Q: The target is small ribosomal subunit protein uS8 from the Parcubacteria group, with this sequence: MTDPIRDMFTRIRNAQAVSKKTVTLPFSKFKWQILKVLKDEHYVEEFIRRGRKNKKFIEVVLGYDEESRPRISSIEPMSKQSRRMYWGVADMRPARSGMGIYVVSTSKGVMSSYVAKKMNVGGEVICEIW

The starting binder is this nanobody: QVQLVESGGGLVQAGGSLRLSCAASGATFTFIFMTWFRQAPGKEREFVAAVRHNEDGTTYLPSVKGRFTISRDNAKNTVYLQMSSLKPEDTAVYYCGGRAIFSPKTRLVRDYWGQGTQVTVSS

A: Every structure and binding effect discussed here is a computed prediction, not a measurement.

Q: Is the binder replacement R110P harmful or helpful?

A: Harmful, the prediction suggests, so the start remains the running best. Arg110, in the binder's CDR3 loop, forms a salt bridge with target Glu66. Proline removes the charge and constrains the backbone. Either could matter, but the variant has no reliable pose to examine.

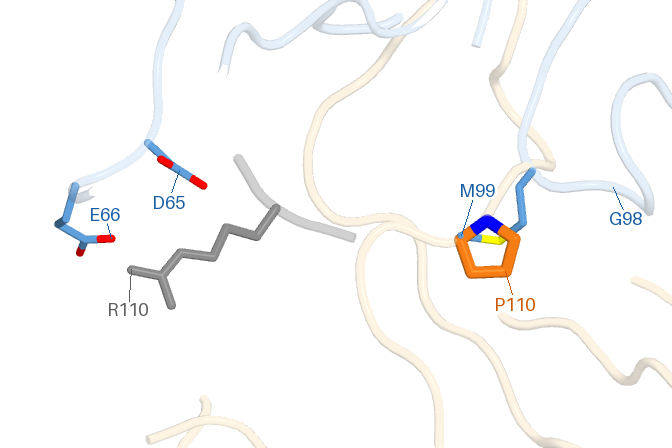
R110P is overlaid on the earlier pose, with the old side chain gray, the new one orange, and target Asp65, Glu66, Gly98 and Met99 blue. In every panel, a dashed line is a polar contact in that particular model; some don't hold up in repeat predictions, and the text doesn't count them.

Q: If the R99K+R107Y variant were made, would it lose grip on the target?

A: Yes, its predicted grip loosens, and neither replacement is kept. In CDR3, Arg99 hydrogen-bonds to target Tyr43 and the Met99 backbone, and Arg107 to the backbone of target Glu45. Lysine and tyrosine may not reproduce arginine's bonding geometry, but the pose is uncertain and their effects cannot be separated.

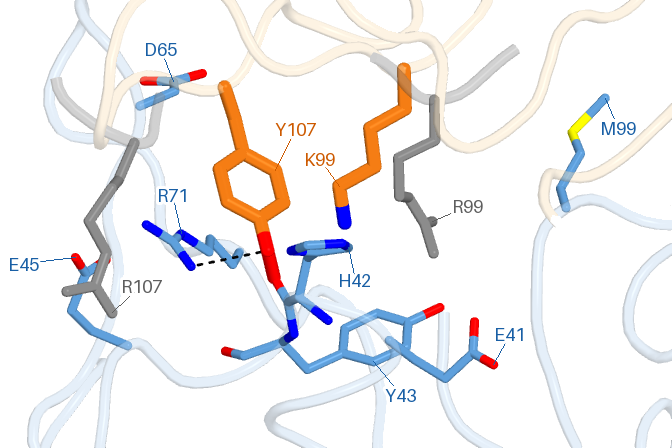
R99K+R107Y is shown with target residues including Tyr43, Glu45, Arg71 and Met99.

Q: Does binding survive G98R intact?

A: No, predicted binding weakens, so glycine stays. Binder Gly98, in CDR3, only grazes target Met99. A long, charged side chain may not fit there, though no dependable pose confirms this.

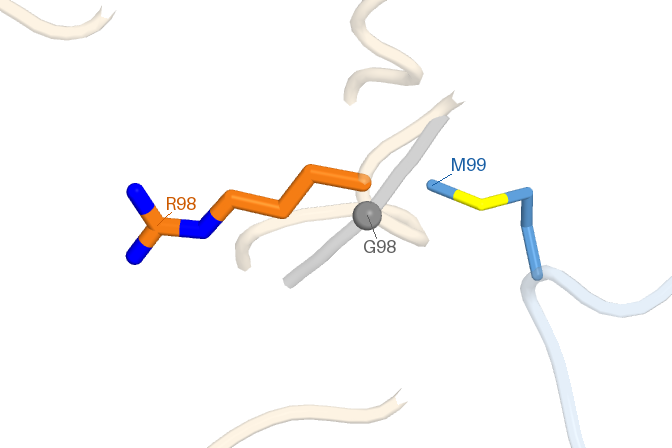
G98R is overlaid on the earlier pose beside target Met99.

Q: Quick sanity check on D111N: gain, loss, or wash?

A: A predicted gain, making this the running best. Asp111 in CDR3 has a salt bridge to target Arg71 and rests against Met99; neutral asparagine keeps only the Met99 contact. Meanwhile, binder Arg99 moves its hydrogen bonds from target Tyr43 and Met99 to the backbones of His42 and Arg71, and binder Thr35 meets target Gly98. This rearrangement may outweigh the lost bridge.

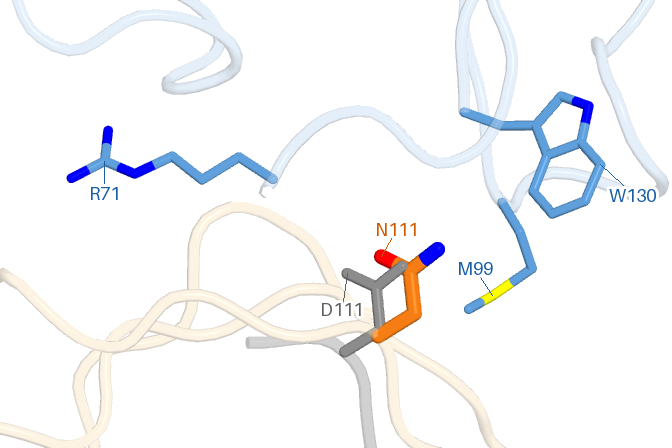
D111N is shown with target Arg71, Met99 and Trp130.

Q: Judge the I32Y+V109Y variant: does binding drop?

A: Yes, it drops sharply in the prediction, and the pair is discarded. Ile32 in CDR1 lies against target His42, and Val109 in CDR3 against target Arg71. Tyrosine may be too bulky at one or both sites, but no trustworthy pose shows which.

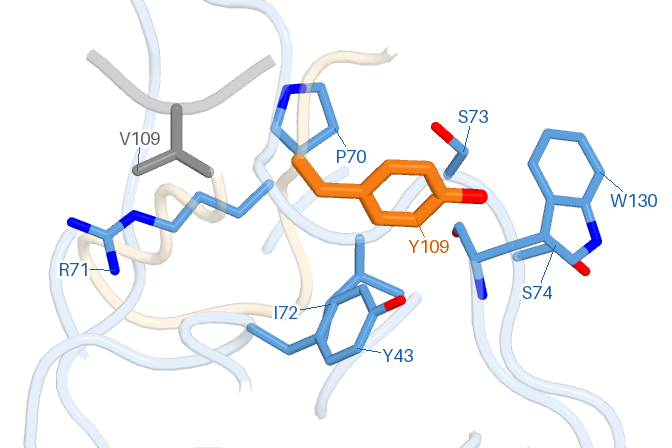
V109Y is overlaid on the earlier pose near target Tyr43, Pro70, Arg71 and Trp130.

Q: Does I101D help or harm?

A: It is predicted to harm, so isoleucine stays. This CDR3 residue lightly touches target His42, whereas aspartate finds no stable partner. Binder Arg107 also loses its salt bridge to target Glu45, and binder Arg110 its contact with target Arg69, suggesting that the new charge disturbs the wider loop.

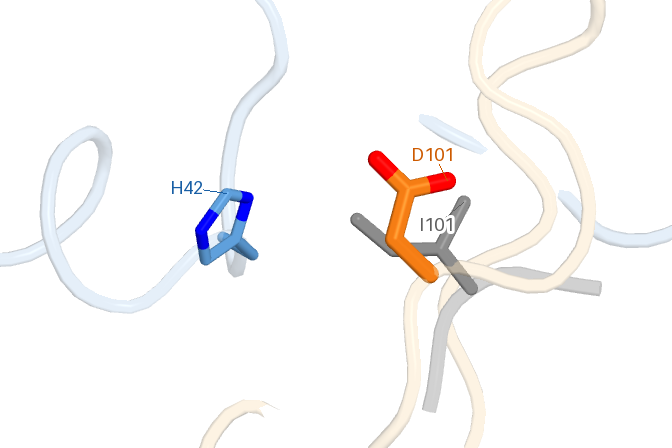
I101D is shown beside target His42.

Q: Would the T106P variant lose its grip?

A: No, its modelled grip stays about the same, and the running best is unchanged. Thr106 in CDR3 only brushes target Arg71, so proline, which makes no lasting contact, probably gives up little. Elsewhere, binder Glu55 gains a salt bridge to target Lys118, while binder Arg110 parts from target Arg69.

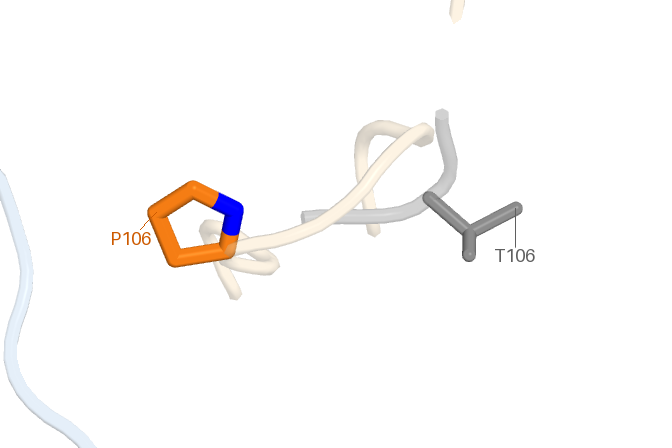
T106P is shown with the earlier binder overlaid on the new pose and no target residue close enough to draw.

Q: Does binding come through R107L intact?

A: No, it is expected to weaken, so arginine stays. Leucine trades this CDR3 residue's salt bridge with target Glu45 for contact with target His42 and a backbone hydrogen bond to Arg71. Binder Arg99 also shifts a hydrogen bond from target Arg71 to Glu41. The new contacts apparently do not repay the lost charge pair.

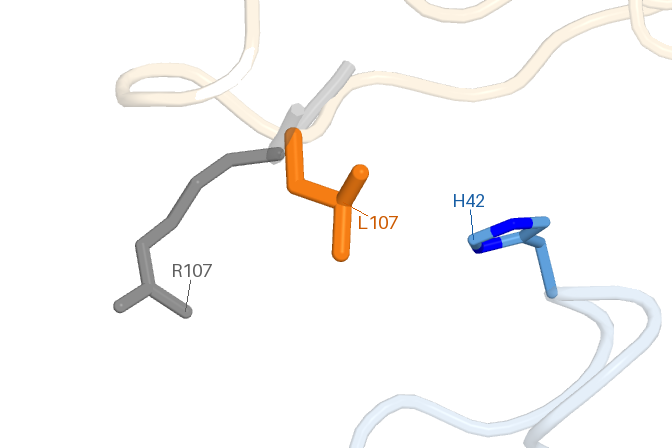
R107L is shown near target His42, with the earlier binder overlaid on the new pose.

Q: Is F33V+G57V a gain, a loss, or a wash?

A: A computed gain, and both enter the running best. In CDR1, Phe33 presses against target Gly98 and Met99, which valine hardly reaches. In CDR2, Gly57 has no steady contact, while valine meets target Tyr114 and Lys118. Binder Arg110 loses its links to target Asp65 and Arg69. New nonpolar contact with the tyrosine ring is a plausible benefit, but neither replacement can be credited alone.

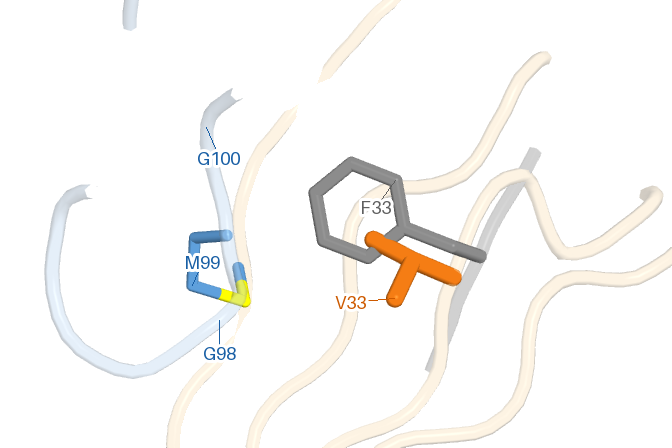
F33V is shown with target Gly98, Met99 and Gly100.

Q: Judge R110S: does binding to the target drop?

A: Yes, predicted binding drops, and arginine is retained. Arg110 in CDR3 pairs with target Glu66, despite lying near the target's positive Arg69. Short, neutral serine just skims target Asp65. Together with the proline result, this suggests that a positive charge reaching this acidic loop matters.

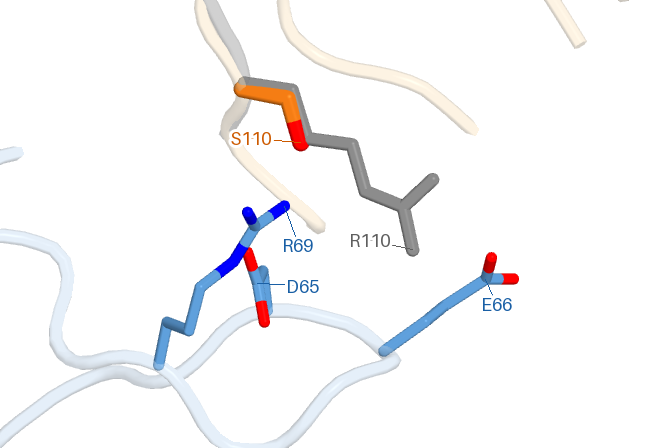
R110S is shown with target Asp65, Glu66 and Arg69.

Q: Is G97S harmful or helpful?

A: Very harmful, by the prediction, so it is dropped. Binder Gly97, at the base of CDR3, makes only slight contact with target Met99, and the variant cannot be placed with confidence. That contact does not explain so large a loss; the loop may need glycine's small size or backbone freedom.

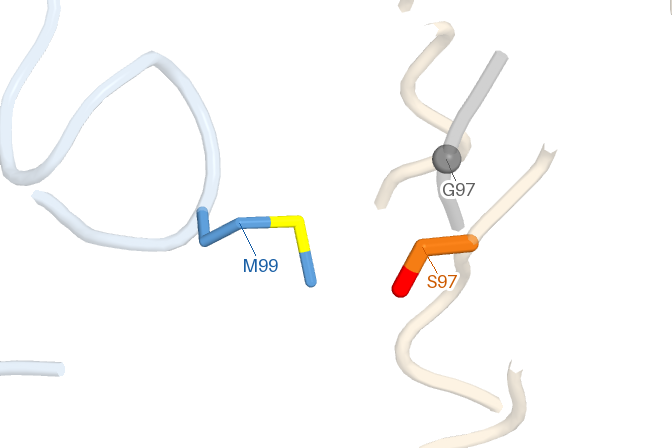
G97S is shown beside target Met99.

Q: Would E55P loosen the binder's grip?

A: No, the predicted grip is about the same, and the running best stands. Glu55 in CDR2 has a backbone hydrogen bond with target Lys118. Proline instead leans on target Val115, while binder Thr59 loses contact with target Tyr114. These changes may roughly cancel.

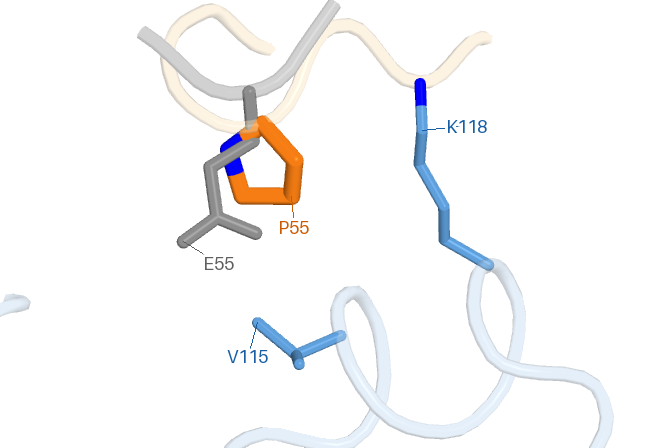
E55P is shown with target Val115 and Lys118.

Q: Does binding survive G98A?

A: Yes, essentially intact in the prediction, though alanine is not carried forward. Like glycine, it only grazes target Met99. This CDR3 position seems to accept a methyl group, so arginine's earlier cost more likely reflects bulk or charge than a strict need for glycine.

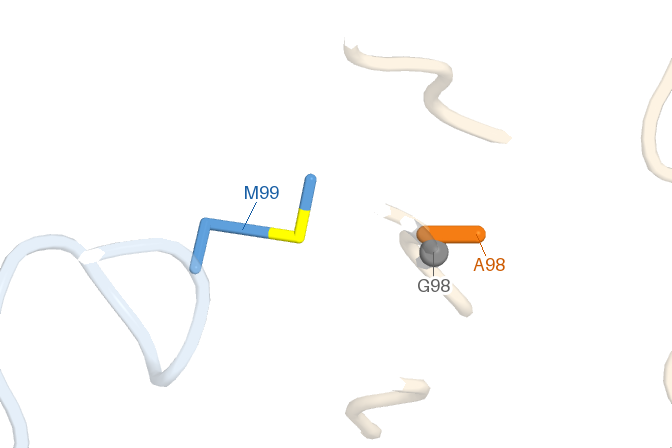
G98A is shown beside target Met99.

Q: Quick check on R52F: gain, loss, or wash?

A: A predicted loss, so Arg52 stays in CDR2. It forms a salt bridge with target Glu41 and lies against Tyr114. Phenylalanine touches target Tyr114 and Pro94 but cannot pair with the acid, which probably hurts. Binder Thr35 and Arg45 also lose hydrogen bonds to target Ser97, although Thr35 gains one to target Gly98.

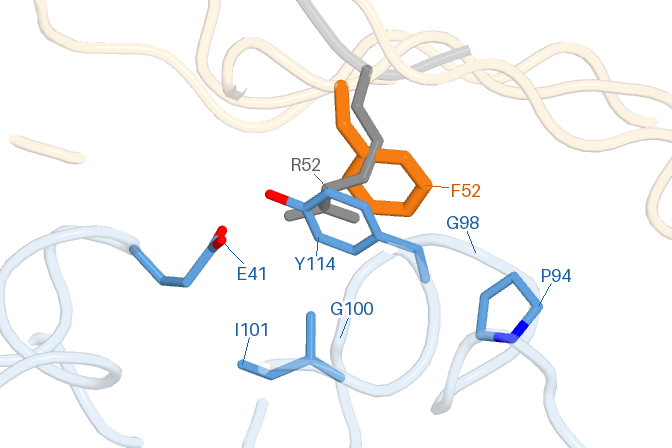
R52F is shown with target residues including Glu41, Pro94 and Tyr114.

Q: Judge the E55D+V57T variant: does binding fall?

A: No, it holds about steady in the model, and the running best is unchanged. In CDR2, Asp55 forms a salt bridge with target Lys118 in place of a backbone hydrogen bond. The more polar Thr57 loses valine's contact with target Tyr114 and scarcely reaches Lys118. Added charge pairing, including binder Arg110 with target Asp65, may offset the poorer fit.

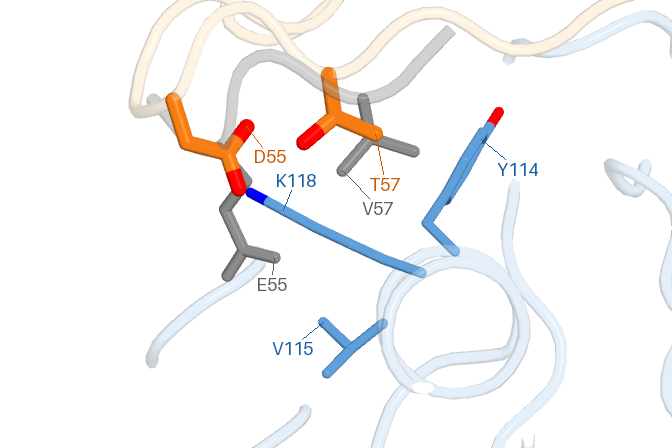
E55D+V57T is shown with target Tyr114, Val115 and Lys118.

Q: Is T59I harmful or helpful?

A: Helpful, the prediction suggests, and it becomes the running best. Thr59 in CDR2 touches target Tyr114; isoleucine keeps that contact and reaches target Arg93, Pro94 and Lys117. Its larger nonpolar surface probably suits the rings and the aliphatic stems of the basic residues. Binder Val33 and Ala50 also settle against target Tyr114, although binder Lys65 comes near the like-charged target Lys117.

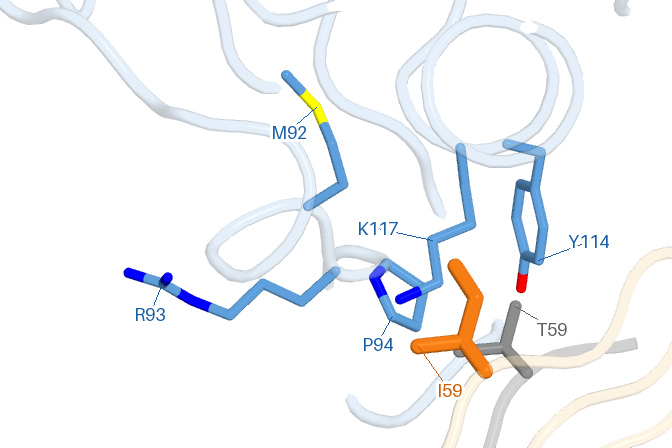
T59I is shown with target Met92, Arg93, Pro94, Tyr114 and Lys117.

Q: Which design is best overall?

A: The one carrying F33V+G57V+T59I+D111N. It is predicted to bind far better than the start, with moderate confidence in its modelled interface. Its sequence is: QVQLVESGGGLVQAGGSLRLSCAASGATFTFIVMTWFRQAPGKEREFVAAVRHNEDVTIYLPSVKGRFTISRDNAKNTVYLQMSSLKPEDTAVYYCGGRAIFSPKTRLVRNYWGQGTQVTVSS

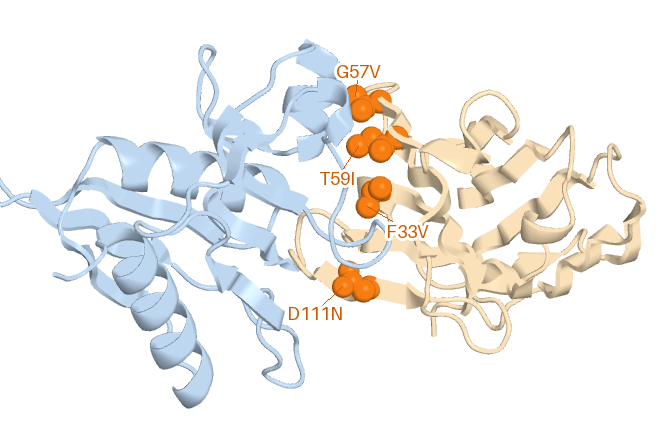
The final complex shows the target in pale blue and the binder in pale orange, with side chains that differ from the start as orange spheres.

Q: What does this target want from a binder?

A: The predictions favor nonpolar contact around target Tyr114 and Pro94, most clearly from binder Ile59, with Val33 and Val57 supported as a pair. They also favor arginines facing the target's acids: binder Arg52 at Glu41, Arg107 at Glu45, and Arg110 at Asp65 or Glu66. Not every salt bridge is worth keeping, since neutral Asn111 is preferred to aspartate beside target Met99.

Binder Thr35, Phe37, Phe47 and Trp113 cover the target loop from Ser97 to Met99, though none is varied here. Binder Arg99 hydrogen-bonds to the target backbone at Glu41 and His42, and Ile101 adds nonpolar contact with that histidine. Binder positions 55 and 106 appear tolerant.

The predictions argue against removing the binder's acid-facing arginines, or introducing aspartate at 101, arginine at 98 or the R99K+R107Y pair. They weigh most heavily against serine at 97 and tyrosines placed together at 32 and 109.